Designing a minibinder against a Micromonospora carrier domain-containing protein

The target is a carrier domain-containing protein from Micromonospora, and the sequence used may be just one domain of it. Its binding site is largely helical, with neighbouring loops and strands, and mixes nonpolar side chains with polar and charged ones.

Target sequence: MVGLAELASTLRGHSAVRDARATTIRHDDRDATIGLVEFSQYVSGPELRGYVWDRLGADCGLDGVLLVDAMPLAGDALDTEYIRSAVIAGTCTLFEGPVDGIEERLLSIWTGTMNLRWIGVHDDFLDLGGDSMVAVEILSKIEEEFGEALDVYDFMSTYSIRGVASLLRGRLVLQGQ

The starting binder, 70 residues long: SRRIIEAFDYLDEMLENVEEAVRDGSEEAARRVRELLEEFAEEFGEDAAEHVADRVGRRLRGARQELRSR

All structures and binding effects described here come from computation, and none has been measured in a laboratory. Each variant makes substitutions in the current lead, initially the starting binder, and is compared with it.

1. Q: Is H51N predicted to disrupt the binder's association with the target? A: Yes, association is predicted to weaken. The binder's His51, in helix 3, hydrogen-bonds to the target's Asp124 and rests against its Tyr159. Asparagine keeps the Tyr159 contact but loses the hydrogen bond, perhaps because the shorter side chain cannot reach. New hydrogen bonds to the target's backbone elsewhere do not make up the difference, and the lead keeps histidine.

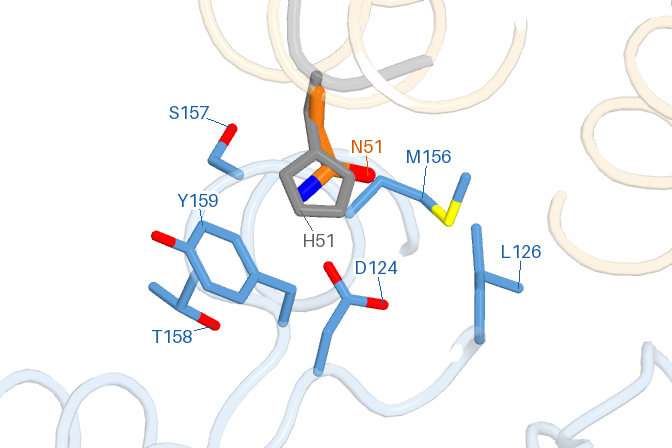
H51N beside the target's Asp124 and Tyr159, with the old side chain in gray, the new one in orange and target residues in blue. In every panel, a dashed line is a polar contact in that particular model; only those that persist from model to model count as bonds in the text.

2. Q: State whether F40A, F44R and V52I together are favourable or unfavourable for predicted binding. A: Strongly unfavourable. In the lead, Phe40 and Phe44 of helix 2 lie against the target's Met156 and Val152 respectively, while Val52 of helix 3 only grazes the target. The variant cannot be placed reliably on the target. Trading two aromatic rings for a methyl group and a charge plausibly spoils nonpolar packing, though no single substitution can be blamed.

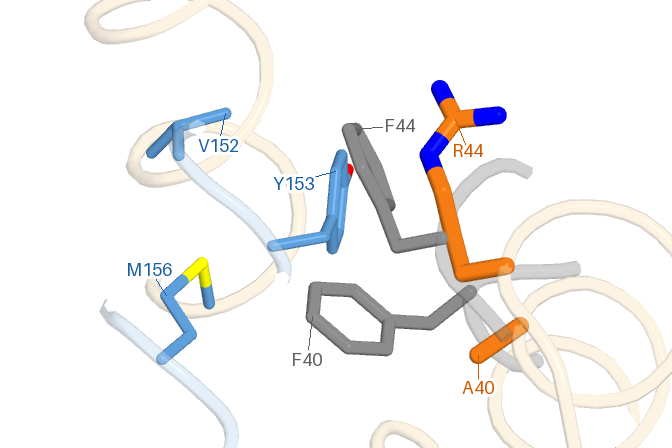
F44R and F40A near the target's Val152, Tyr153 and Met156.

3. Q: Is the variant with F8L, R59M and R68E worth pursuing for binding? A: No, it is predicted to bind far worse. The binder's Phe8, in helix 1, nestles among the target's Phe125, Leu126, Asp131, Ser132, Ala135 and Met156. In helix 3, Arg59 leans on the target's Tyr42, and Arg68 has no lasting partner. No dependable bound structure emerges for the variant. Leucine may fill the phenylalanine's space poorly, but the other substitutions could contribute.

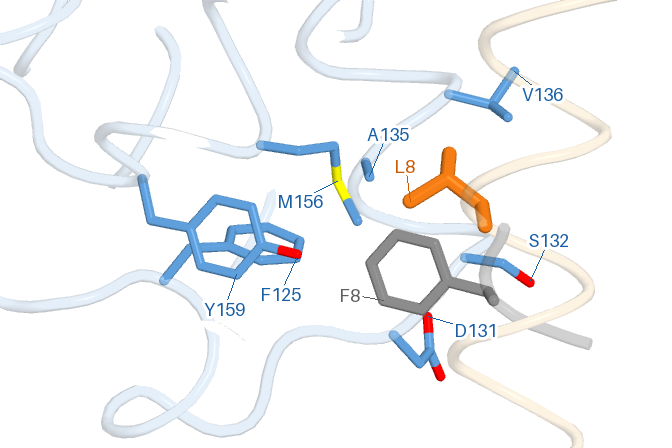
F8L among the target's Phe125, Ser132, Ala135 and Met156.

4. Q: Rate F8N, H51L and R58M together as positive, negative or null for predicted affinity. A: Negative, most likely, and by a wide margin. The binder gets a small polar amide in place of the Phe8 ring. It also gives up the groups with which His51 hydrogen-bonds to the target's Asp124 and Arg58 forms a salt bridge with the target's Asp127. Any of these could hurt, and the modelled placement is too uncertain to separate them.

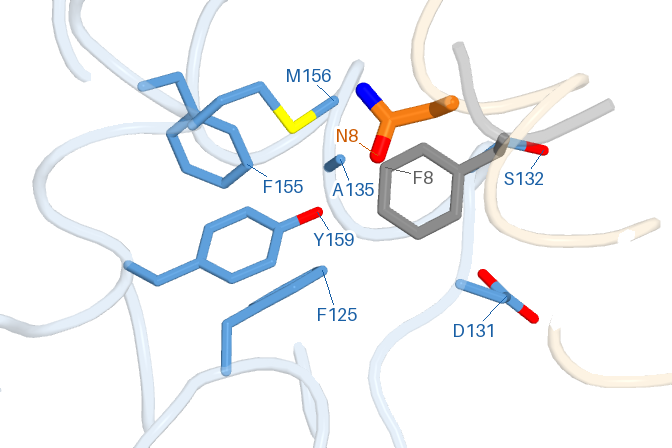
F8N with the target's Phe125, Ala135, Phe155 and Met156.

5. Q: True or false: A7L is expected to boost the binder's affinity for the target. A: False; predicted affinity stays about level. The binder's Ala7, in helix 1, touches the target's Met156, and leucine reaches Val152 as well. Meanwhile the binder's Leu11 loses contact with the target's Leu126, and its Phe40 with Met156. The extra bulk seems to redistribute packing without improving it, so alanine stays.

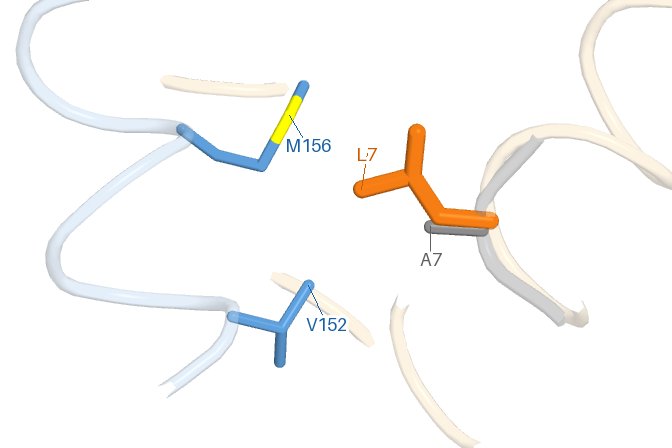
A7L next to the target's Val152 and Met156.

6. Q: Do D47S, A48V and R59I together reduce the binder's predicted affinity? A: Yes, they reduce it. All lie in helix 3, where Asp47 brushes the target's Ser157, Ala48 sits against its Met156 and Arg59 meets its Tyr42. The variant's position on the target is unresolved. Valine may crowd a spot suited to alanine, and both valine and isoleucine branch near the backbone, which suits helices less well. Neither explanation is tested separately.

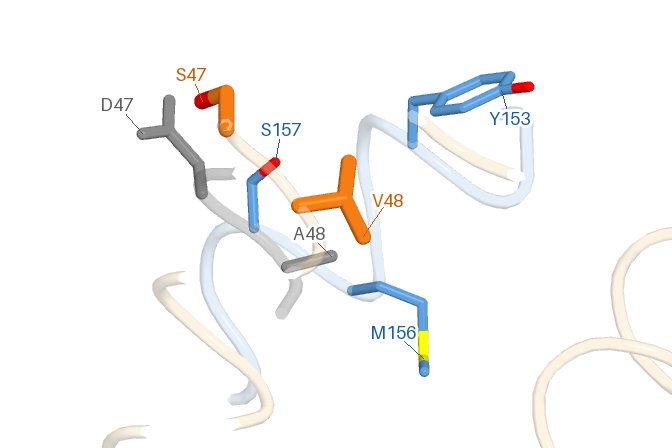
A48V and D47S near the target's Tyr153, Met156 and Ser157.

7. Q: Does R61Q disrupt the modelled association with the target? A: No, association is essentially unaffected. The binder's Arg61, in helix 3, only skims the target's Phe39 and Asp69, and glutamine makes no persistent contact. Elsewhere, hydrogen bonds form to the target's Tyr153 and the backbone of its Phe39, while a contact with its Tyr42 disappears. Arg61 apparently contributes little in this lead, which remains unchanged.

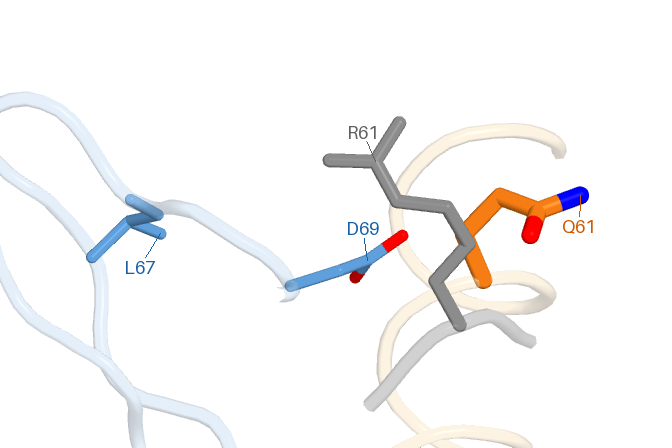
R61Q near the target's Leu67 and Asp69.

8. Q: State whether F40E is favourable or unfavourable for predicted binding. A: Very unfavourable. Glutamate replaces the helix 2 ring that meets the target's Met156, and no convincing complex is modelled. The A7L variant loses that same contact at no overall cost, so the contact alone is an unlikely explanation. More plausibly, a charge is poorly tolerated in these nonpolar surroundings, or Phe40 helps hold the binder's own helices together.

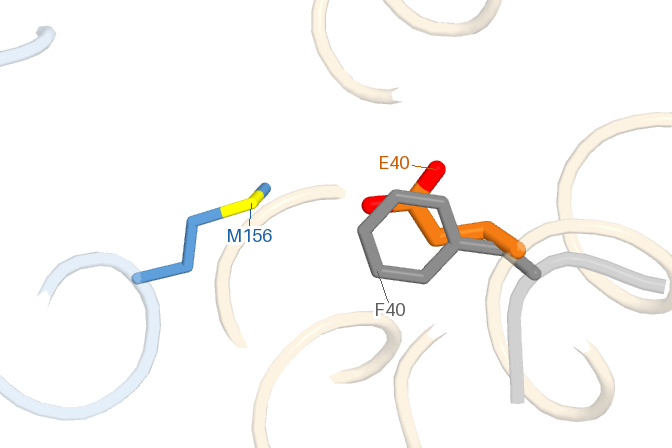
F40E beside the target's Met156.

9. Q: Is the R55K variant worth pursuing? A: Not for binding; the prediction is about the same. The binder's Arg55, in helix 3, lies against the target's Asp124 and Leu126 and forms salt bridges with Asp124 and Asp127. Lysine, also long and positively charged, reproduces these contacts. Nothing here seems to require arginine's particular head group, but the lead keeps it for lack of a gain.

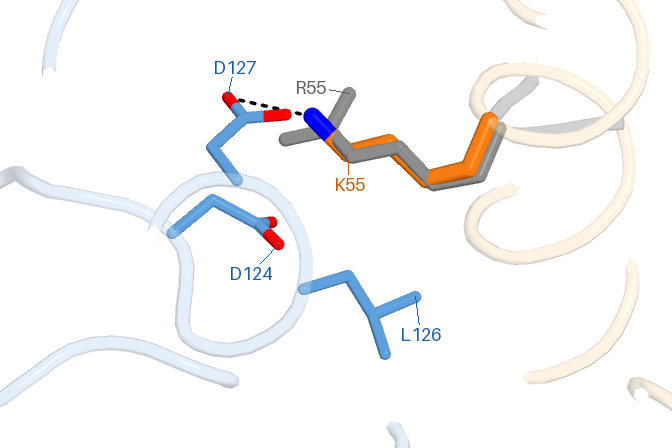
R55K with the target's Asp124, Leu126 and Asp127.

10. Q: Rate R3E, I4M and R55F together as positive, negative or null for predicted affinity. A: Positive, most likely, and strongly so. In helix 1, Glu3 touches the target's Val152 just as arginine does. Met4 keeps isoleucine's contacts with the target's Ala135, Val136, Val152 and Phe155, and adds Leu139. Phe55 gives up the salt bridges but still covers the target's Leu126, while the binder's Arg58 now pairs with Asp124 as well as Asp127. The binder's His51 swaps its hydrogen bond to Asp124 for one to the target's Ser157 backbone. Better nonpolar packing, with Arg58 serving both acids, may explain the gain, although credit belongs to the set. All three substitutions enter the current lead.

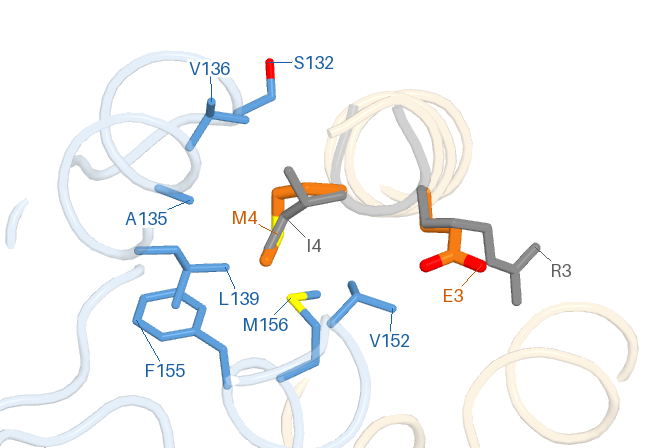
I4M and R3E near the target's Ala135, Val136, Leu139, Val152 and Phe155.

11. Q: True or false: A48L, R61M and Q65E together would boost predicted affinity. A: False; it falls sharply. Along helix 3, Leu48 reaches the target's Ser157 as well as Met156, and Met61 settles against its Phe39. Glu65 keeps glutamine's contact with Phe39, adds the target's Ser40 and forms a salt bridge with its Arg18. Against these gains, the binder's Phe40 leaves Met156, and its His51 exchanges the target's Ser157 and Thr158 for Asp124. The contacts do not readily explain so large a drop, and the lead stands.

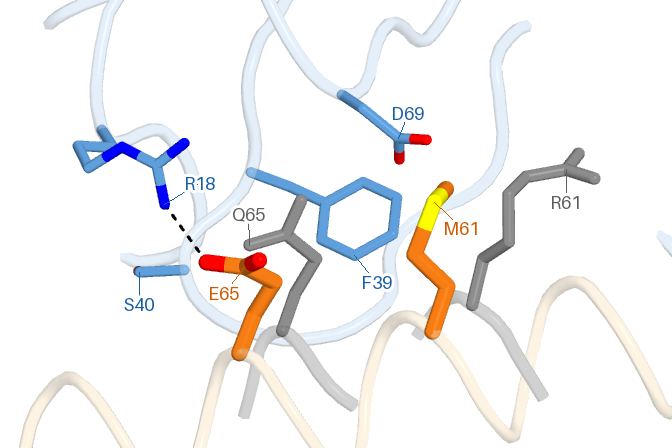
Q65E and R61M beside the target's Arg18, Phe39, Ser40 and Asp69.

12. Q: Does R59Y reduce the binder's predicted affinity for the target? A: No, it raises it greatly. Old and new side chains both rest on the target's Tyr42, but a tyrosine ring probably offers that aromatic partner a broader, more rigid surface. The binder's Asp47 also gains a hydrogen bond to the target's Tyr153, and its His51 switches from the Ser157 backbone back to Asp124. The binder's Glu3 and Phe40 loosen their contacts. As the only substitution, R59Y earns the credit and joins the current lead.

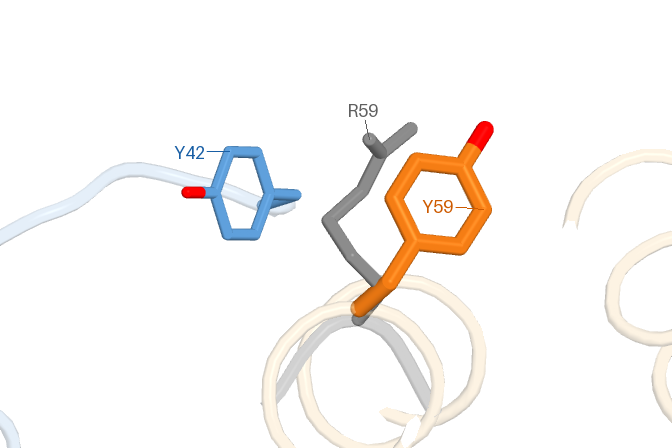
R59Y against the target's Tyr42.

13. Q: Is F55Y expected to disrupt association with the target? A: No, predicted association hardly changes. In the current lead, the binder's Phe55 touches the target's Tyr42 and Leu126, and tyrosine does the same. The added hydroxyl finds no hydrogen-bond partner on the target, which suggests that the shared ring does the work. Phenylalanine is retained.

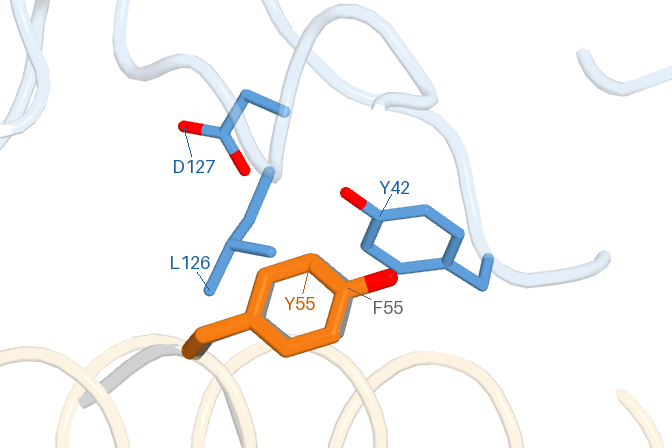
F55Y with the target's Tyr42, Leu126 and Asp127.

14. Q: State whether G62Y is favourable or unfavourable for predicted binding. A: Markedly unfavourable. The binder's Gly62, in helix 3, lies close to the target's stretch from Phe39 to Tyr42 with little contact. Tyrosine presses against the target's Phe39, Tyr42, Val43 and Leu67 and hydrogen-bonds to the Val43 backbone. Further back along the helix, however, Asp47 stops packing against the target's Tyr153, and His51 loses the target's Leu126 and its hydrogen bond to the Met156 backbone. The ring may act as a wedge that shifts the helix, so glycine stays.

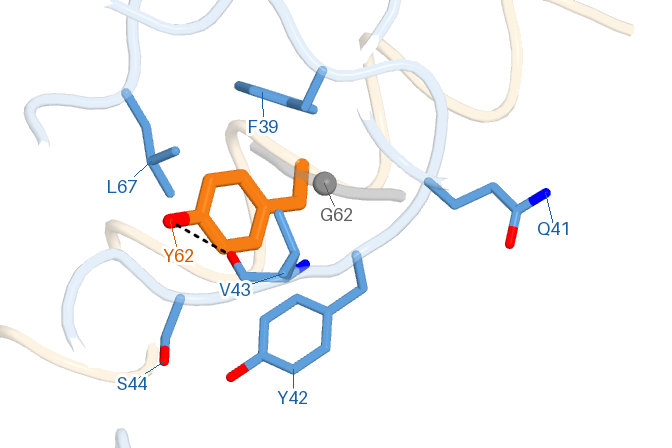
G62Y among the target's Phe39, Tyr42, Val43 and Leu67.

15. Q: Is the variant with E3Y, F55Y and Q65L worth pursuing for binding? A: No, its predicted binding is much poorer. Tyr3 makes firmer contact with the target's Val152, and Tyr55 keeps the contacts of phenylalanine. The lead's Gln65 hydrogen-bonds to the target's Arg18 and Asp69 and touches its Phe39 and Ser40, whereas leucine retains only Phe39. The binder's Arg61 also loses a hydrogen bond to the target's Leu67 backbone. Since F55Y is neutral alone, the broken polar network is a reasonable suspect, though E3Y is not cleared.

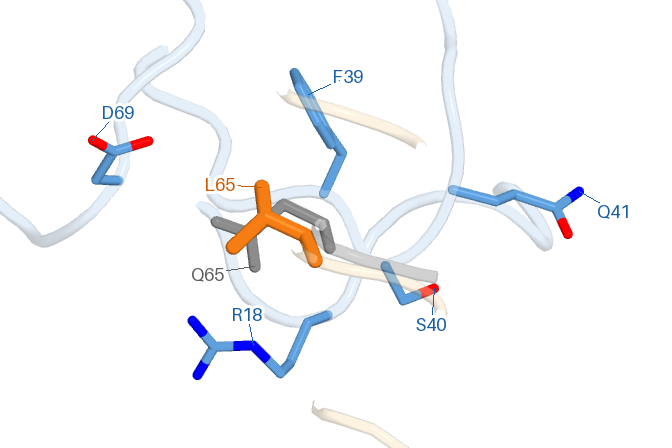
Q65L near the target's Arg18, Phe39, Ser40 and Asp69.

16. Q: Rate E3R, A48R and R58E together as positive, negative or null for predicted affinity. A: Heavily negative, most likely. E3R restores the starting residue at a position that now only grazes the target's Val152. A48R puts a long, charged side chain where alanine fits against the target's Met156, and R58E faces the target's Asp124 and Asp127 with a like charge. Crowding and repulsion are both plausible, but with no trustworthy bound structure they remain inferences.

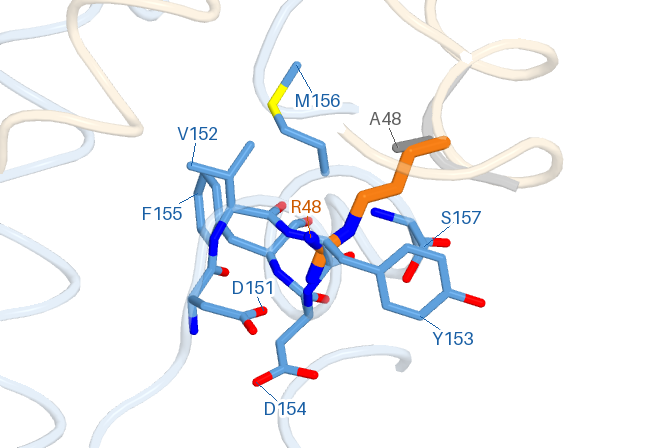
A48R near the target's Val152, Tyr153, Met156 and Ser157, with the variant overlaid on the lead's pose.

The best design overall is variant 12, which carries R3E, I4M, R55F and R59Y. It is predicted to bind far better than the starting binder, and its interface is modelled with confidence.

Final sequence: SREMIEAFDYLDEMLENVEEAVRDGSEEAARRVRELLEEFAEEFGEDAAEHVADFVGRYLRGARQELRSR

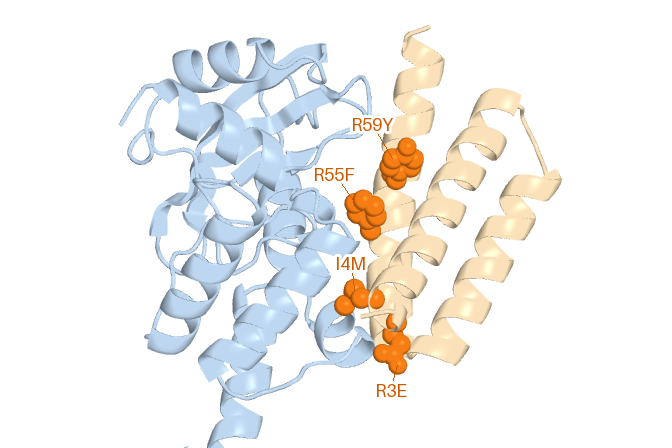
The whole final complex, with the target in pale blue, the binder in pale orange and side chains that differ from the start as orange spheres.

The predictions favour a binder that covers this target's nonpolar surfaces with well-fitted side chains. In helix 1, that means methionine at position 4, reaching the target's Leu139 and Phe155, and phenylalanine at 8, against its Phe125 and Leu126. In helix 2, they favour keeping Phe44 on the target's Val152 and retaining Phe40, possibly for the binder's own fold. In helix 3, the clearest gain comes from tyrosine at 59, facing the target's Tyr42, with either phenylalanine or tyrosine at 55.

Around that packing, the predictions favour polar partners: histidine at 51 for the target's Asp124, arginine at 58 for its Asp124 and Asp127, and glutamine at 65 for its Arg18 and Asp69. The binder's Asp47 and Arg61 add contacts with the target's Tyr153 and Asp69, respectively.

Single substitutions argue against glutamate at binder position 40, asparagine at 51 and a bulky ring at 62. Combined substitutions suggest, less firmly, keeping position 48 small, position 8 aromatic and position 58 positively charged. Extra contacts alone are a poor guide, since several variants gain them and are still predicted to bind worse.